# Tuning a nanobody against a Bacteroidota RNA-binding protein

The target was an RNA-binding protein from Bacteroidota, possibly a single domain of it. The site was mostly helical, with a hydrophobic surface of valine, leucine, alanine and methionine side chains set among charged residues. All structures and binding effects described here were computed, and none was measured.

Target sequence: MRRNETRPIGEVIKECLDELNLSKTLKEKGLVSRWGEVLGKAVAVRTKQVYIKDRTLFVHMTSSVARNELLMMRQAILDKMNEIAGEKLIDSVVIR

Starting nanobody: QVQLVESGGGLVQPGGSLRLSCAASGFTFLTRVLGWFRQDPGKEREFVAALNWDDGSTAYADSVKGRFTISRDNAKNTLYLQMNNPKPEDTAVYYCARVKYIELRVRESDVAYWGQGTQVTVSS

Predicted structure:
């Protein structure tokens, strides 16, 4: 029986990464769960929901003042969250 | 507007003590991590100490551990740096800083707001 070894290494590696899609989803949930750890308690208690969809971090705030402060930091939040993840998991941040 | 105003700088003898103060004003929902940086002329700002207001945790640069103590007075909304046994190499402009994230190992790029700075000169 010929195994994955008869195929180009790059093709095999790519297929392995696709099979790890569940691992990516777990990484995204892990990153989201650290929102309050990163931004602090005052932001956390005023955050209604945080999730990742289509490489976008969505943040829903219960306070318009807190929302406005975070809007000024969108790029910094993007860079920090990807740094924490150890890879580029998200491409943009949406704060509502 | 968020403002940070340092005071308490000046001339101090080696082995003496000096306490820096940073009056914080203006409302923000961002992190409650504040700290001190210092800068020699022509150099980048160097981390000195940081404090998480919520849980009281602290971090210090190795060069100041055991000599400097960061603290706060919540009622006065004031951050302190107690400088004991200062050395000539502690001579610098000291800056109060408010940090973007809950991170006690603070880099200059992690600072959201800076104070104006206060000069500390250690000489005998």

Numbering runs sequentially along each chain, without an antibody scheme. The nanobody's CDR1 lay over the target's Arg46, Val65, Glu69 and Met73, while CDR3 reached Val38, Lys80 and Glu83. Every substitution was in the nanobody, and each mutant was compared with the baseline, the best design up to that point.

## Y101L

Tyr101 in CDR3 packed against the target's Val38, Leu39 and Lys80 and hydrogen-bonded to the backbone of Ala76. Introduced into the starting design, Y101L produced a large predicted loss in binding. The mutant could not be placed reliably on the target. Leucine lacks both the ring and the hydroxyl, and either may have mattered.

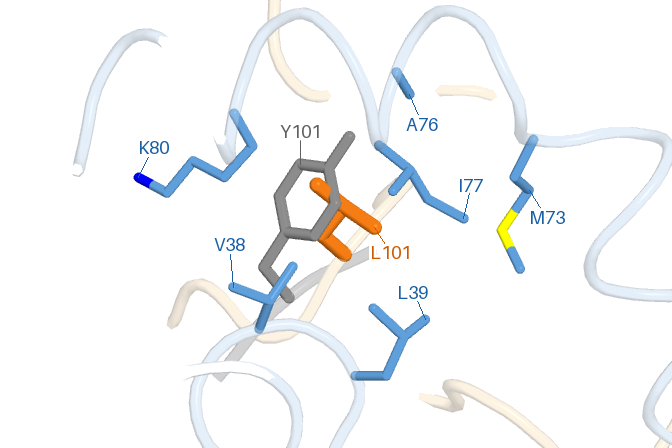
Y101L near the target's Val38, Leu39, Ala76 and Lys80, with the old side chain gray, the new one orange and target residues blue. These views use one predicted model apiece and draw its polar contacts as dashes; a bond that most other predictions lack is treated as absent in the text.

## T31F/T58A

Thr31 in CDR1 rested on the target's Leu39, whereas Thr58 in CDR2 made no consistent contact. Relative to the baseline, T31F/T58A greatly strengthened the predicted association, and both substitutions were carried forward.

Phe31 packed on the target's Met73, and Ala58 stayed out of contact. The nanobody's Leu30 also gained packing on Glu69, while Tyr101 lost touch with Val38. An aromatic ring against methionine is a favorable pairing and a plausible explanation, but neither substitution was tested alone.

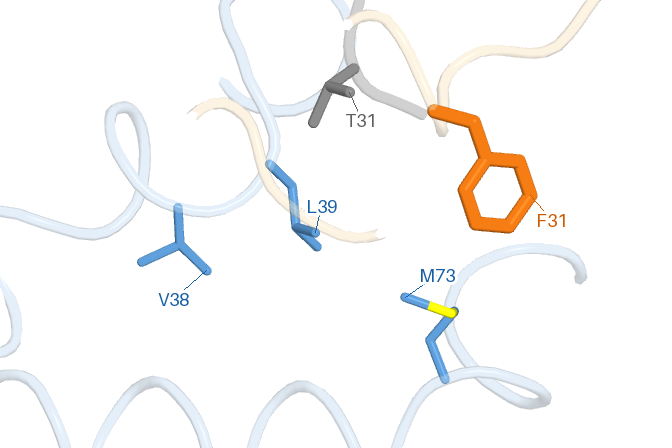
T31F beside the target's Val38, Leu39 and Met73.

## Y101L in the T31F/T58A background

Tyr101 now packed on the target's Ala76 and Lys80, still hydrogen-bonding to the Ala76 backbone. Y101L was computed to be a strongly affinity-reducing change here too, with no dependable pose. The added phenylalanine apparently could not make up for the tyrosine.

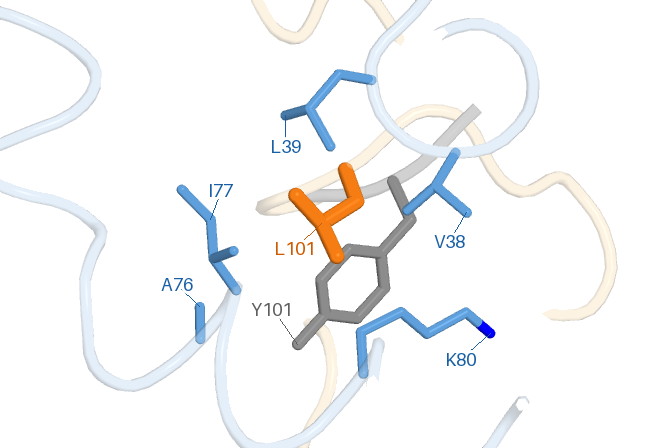
Y101L with the target's Val38, Leu39, Ala76 and Lys80.

## F29R/Y101R

Phe29 in CDR1 lay against the target's Arg46, Val65, Ala66 and Glu69, with a backbone hydrogen bond to Glu69, and Tyr101 held Ala76 and Lys80. Together, the arginines produced a large loss in modelled binding and left the pose uncertain. Each would put a positive charge near a basic target residue while removing a ring, though their separate costs remained unknown.

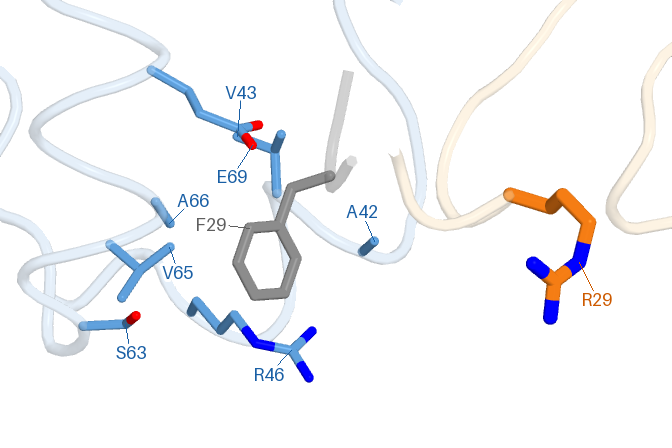
F29R laid onto the baseline pose, near the target's Arg46, Val65, Ala66 and Glu69.

## F29E

Here Phe29, the ring spanning the target's Arg46, Val65, Ala66 and Glu69, became a glutamate. F29E sharply weakened the predicted association.

Glu29 formed a salt bridge with the target's Arg46 and a hydrogen bond to Ser63, but no longer packed on Ala66 or Glu69. Its neighbors Phe27 and Leu30 picked up contacts, while in CDR3 Tyr101 and Ile102 lost their hydrogen bonds to the target backbone. The new ion pair seemed a poor trade for hydrophobic coverage and a well-seated CDR3.

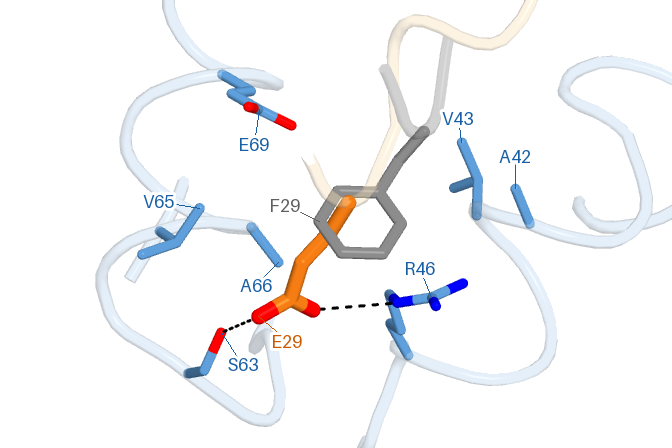
F29E among the target's Arg46, Ser63, Val65, Ala66 and Glu69.

## L30N/R107N

Leu30 packed on the target's Glu69 and Met73 and made a backbone hydrogen bond to Glu69. Arg107 in CDR3 formed a salt bridge with Glu83, close to the like charge of Lys80. L30N/R107N was predicted to reduce affinity severely, and no convincing complex emerged. Losing a hydrophobic contact, a salt bridge or both could account for that.

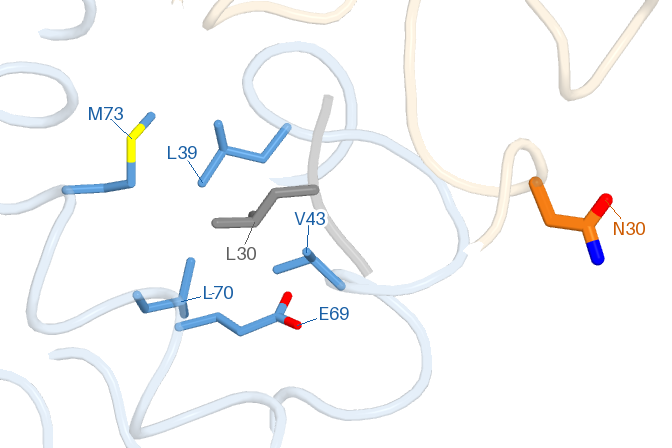
L30N laid onto the baseline pose, near the target's Leu39, Glu69, Leu70 and Met73.

## L30M

Methionine replaced Leu30, which sat against the target's Glu69 and Met73. Introduced into the baseline, L30M produced a large predicted loss in binding, without a trustworthy pose. Since methionine is also hydrophobic, the position probably depended on leucine's compact, branched shape.

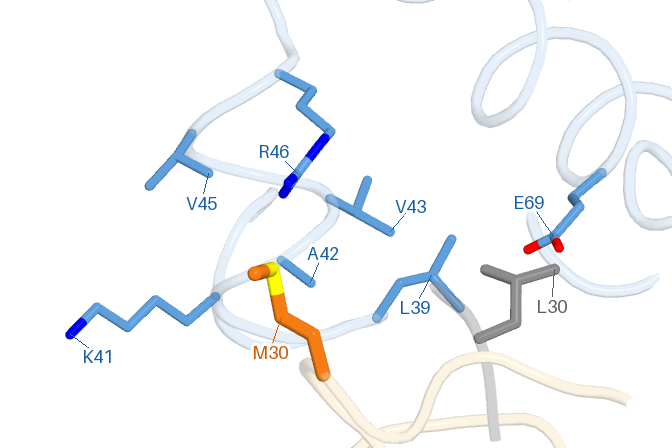
L30M laid onto the baseline pose, with the target's Leu39, Val43, Arg46 and Glu69.

## L30I/R107K

These conservative substitutions altered Leu30, on the target's Glu69 and Met73, and Arg107, paired with Glu83. Relative to the baseline, they weakened the computed association.

Ile30 kept the leucine's contacts and added the target's Leu70, whereas Lys107 only grazed Glu83. The missing salt bridge was the likelier cause, although this mutant alone could not establish it.

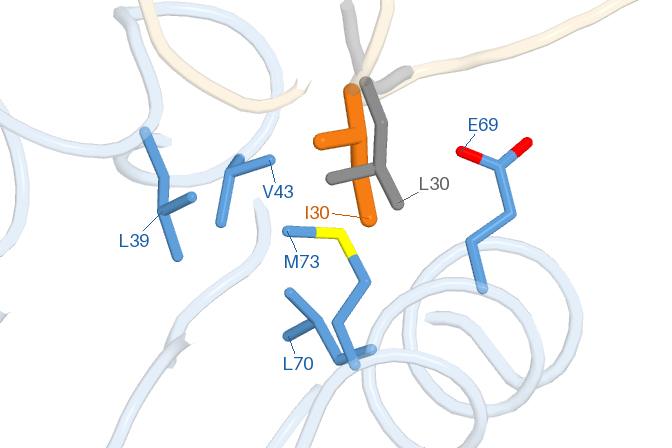
L30I against the target's Glu69, Leu70 and Met73.

## T28R/F31N

Thr28 hydrogen-bonded to the target's Glu69, and Phe31 covered Met73. T28R/F31N was a strongly affinity-reducing change in the prediction, with no well-defined pose. Arginine might in principle pair with Glu69, but any such benefit was presumably outweighed by losing the threonine's geometry, the ring on Met73, or both.

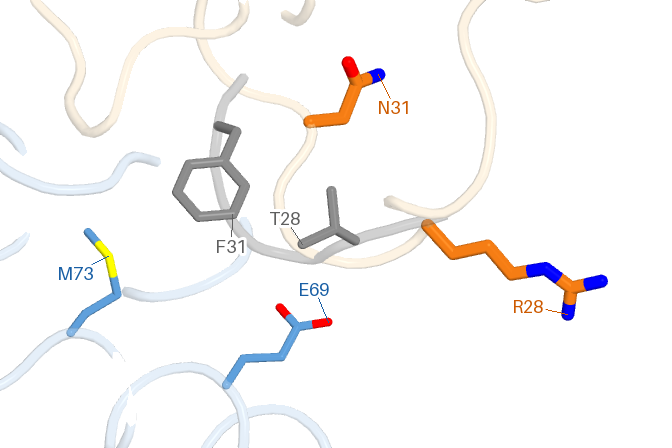
T28R/F31N laid onto the baseline pose, beside the target's Glu69 and Met73.

## F29A/L30Y

Phe29 and Leu30 together covered the target from Arg46 and Val65 across to Met73. Shrinking the first and enlarging the second produced a large loss in predicted binding, and the placement became unreliable. Alanine may have left a gap, and tyrosine may have crowded its neighbors.

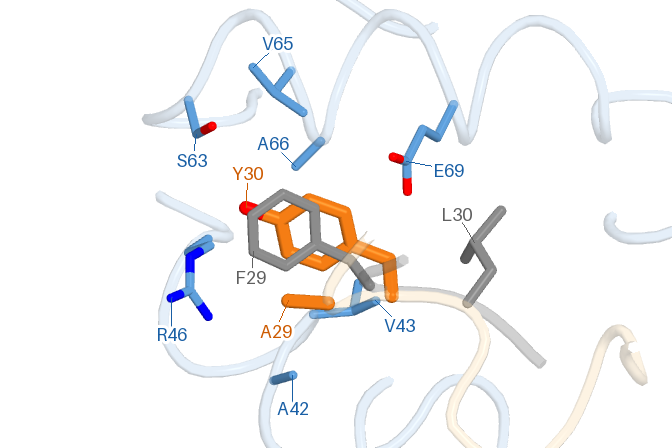
F29A/L30Y with the target's Val43, Arg46, Val65, Ala66 and Glu69.

## T28Q

Glutamine replaced Thr28, a hydrogen-bond partner of the target's Glu69. T28Q greatly weakened the modelled association.

Gln28 bonded to Glu69 through the backbone, and the nanobody's Phe27 gained packing on Glu69 and Met72. A short hydroxyl side chain probably suited this carboxylate better than a long, flexible amide.

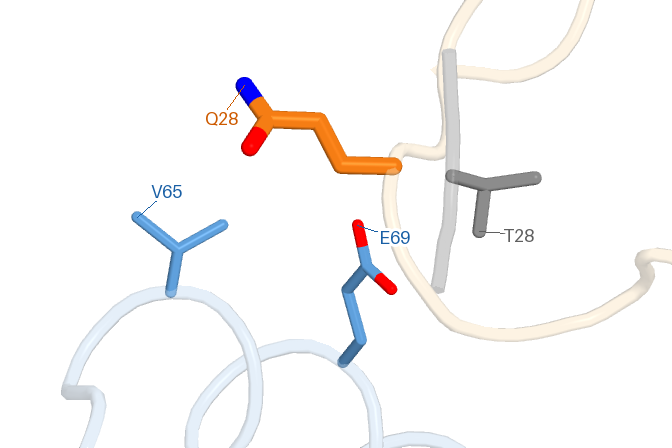
T28Q near the target's Val65 and Glu69.

## F29M

Methionine was placed at Phe29, over the target's Arg46, Val65, Ala66 and Glu69. F29M was predicted to reduce affinity severely and gave no credible pose. Hydrophobicity alone seemed insufficient, perhaps because a flexible chain cannot reproduce the ring's broad, rigid face.

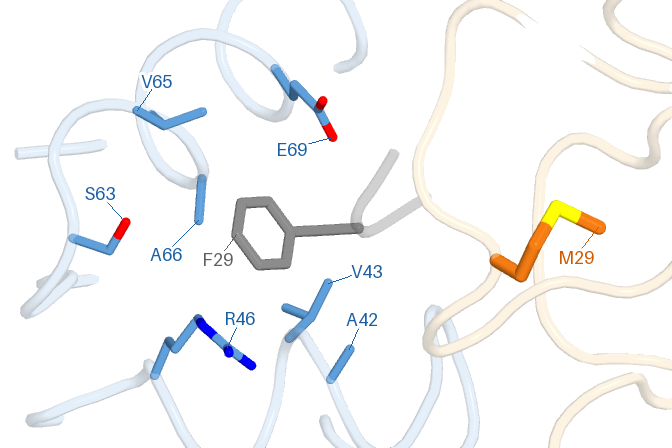
F29M laid onto the baseline pose, near the target's Arg46, Val65, Ala66 and Glu69.

## R107K

This time Arg107, salt-bridged to the target's Glu83 near Lys80, was changed alone. R107K produced a large predicted loss in binding.

Lys107 scarcely reached Glu83, suggesting that arginine's length and forked guanidinium mattered beyond its charge. The loss exceeded that of L30I/R107K, so isoleucine may have softened it there, though L30I was never tested alone.

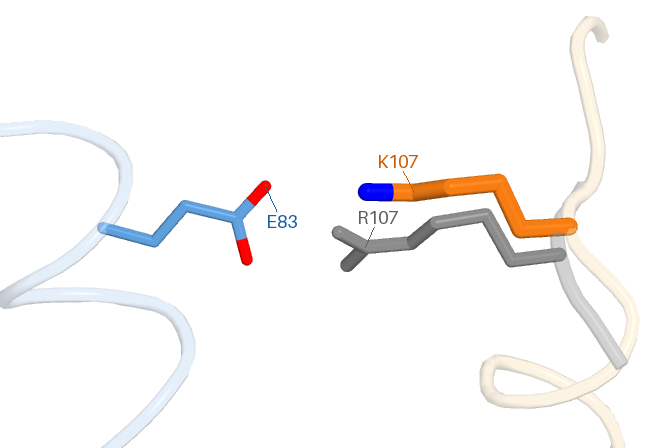
R107K with the target's Glu83.

## F29V

Valine replaced the Phe29 ring that lay on the target's Arg46, Val65, Ala66 and Glu69. F29V weakened the predicted association, though less than the other mutants at this position.

Val29 kept the backbone hydrogen bond and most packing partners, exchanging Val65 for Ala42 and Val43. A compact, branched hydrophobe could apparently settle here without fully replacing the ring.

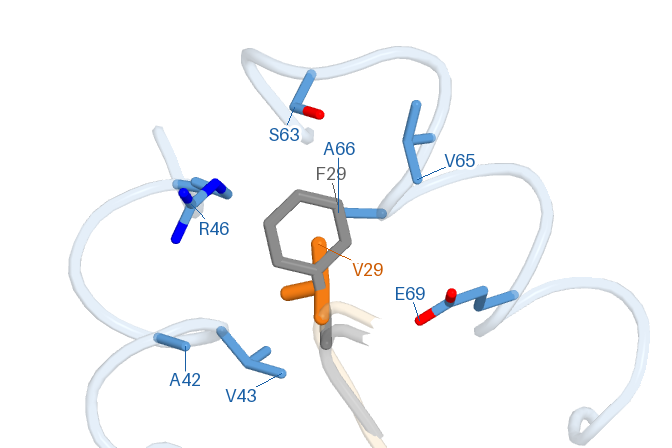
F29V among the target's Ala42, Val43, Arg46, Val65, Ala66 and Glu69.

## D110Y

Asp110 in CDR3 had no persistent contact with the target. D110Y was an affinity-enhancing change in the prediction and became the new baseline.

Tyr110 hydrogen-bonded to the target's Glu83. The nanobody gave up Leu30's backbone hydrogen bond and a salt bridge from Glu103 to Lys80, but Arg107 no longer sat close to that lysine's like charge. The gain plausibly came from replacing a negative charge with a donor long enough to reach Glu83.

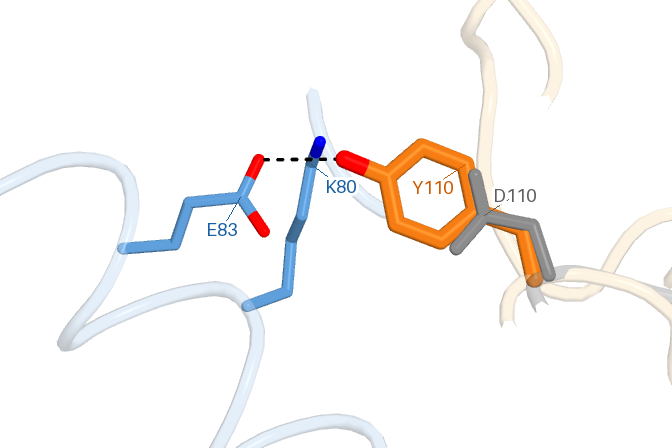
D110Y beside the target's Lys80 and Glu83.

## F27Y

Phe27 in CDR1 only brushed the target's Glu69. Introduced into the baseline, F27Y produced a large loss in computed binding.

Tyr27 made no lasting target contact, and Leu30 lost its packing on Met73. The hydroxyl may have disturbed the shape of CDR1, but the contacts did not really explain so large an effect.

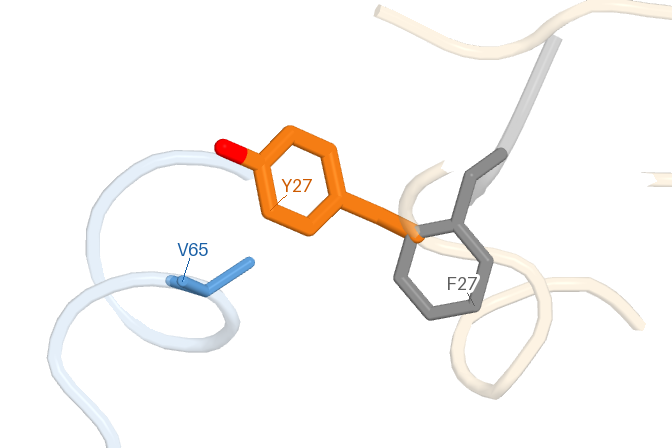
F27Y with the target's Val65.

## Y110R

Arginine replaced Tyr110, the hydrogen-bond donor to the target's Glu83. Y110R greatly weakened the predicted association and left no reliable pose. A positive charge might have suited Glu83, but repulsion from the nearby Lys80, or loss of the ring, may have dominated.

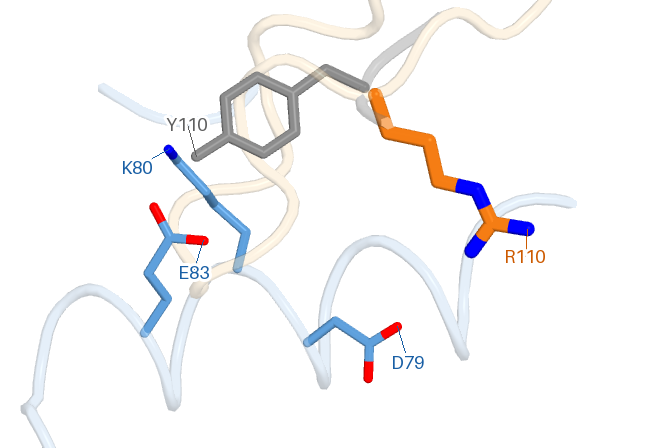
Y110R laid onto the baseline pose, near the target's Asp79, Lys80 and Glu83.

## The resulting design

The best design carried T31F/T58A/D110Y. It was predicted to bind far better than the starting nanobody, with moderate confidence in the modelled interface.

Final sequence: QVQLVESGGGLVQPGGSLRLSCAASGFTFLFRVLGWFRQDPGKEREFVAALNWDDGSAAYADSVKGRFTISRDNAKNTLYLQMNNPKPEDTAVYYCARVKYIELRVRESYVAYWGQGTQVTVSS

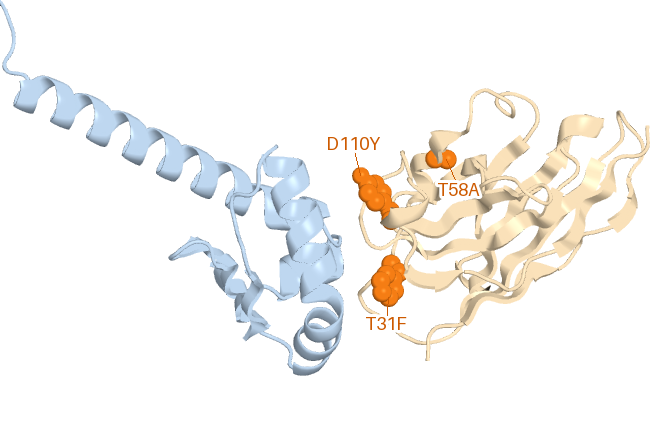
The final complex, with the target pale blue, the nanobody pale orange and the side chains that differ from the start as orange spheres.

## What this target wants

In CDR1, the predictions favored threonine at 28 bonding to the target's Glu69, phenylalanine at 29 across Arg46, Val65 and Ala66, and a branched hydrophobe at 30, where leucine covered Leu39, Glu69 and Met73. Phenylalanine at 31 added packing on Met73, although its gain was never separated from T58A. Position 27 preferred phenylalanine to tyrosine despite little direct contact.

In CDR3, they favored tyrosine at 101 for the target's Ala76 and Lys80, and tyrosine at 110 as a neutral donor to Glu83. Arginine at 107 beat lysine, though it was not among the final design's main contacts. The nanobody's Lys100, on Met73, and Ile102, on Leu39 and Gly40 with a backbone bond to Val38, also carried the interface but were never varied.

The predictions argued against trading the interface rings for charged or flexible side chains, even when a salt bridge was on offer, and against assuming that a conservative substitution would preserve the fit.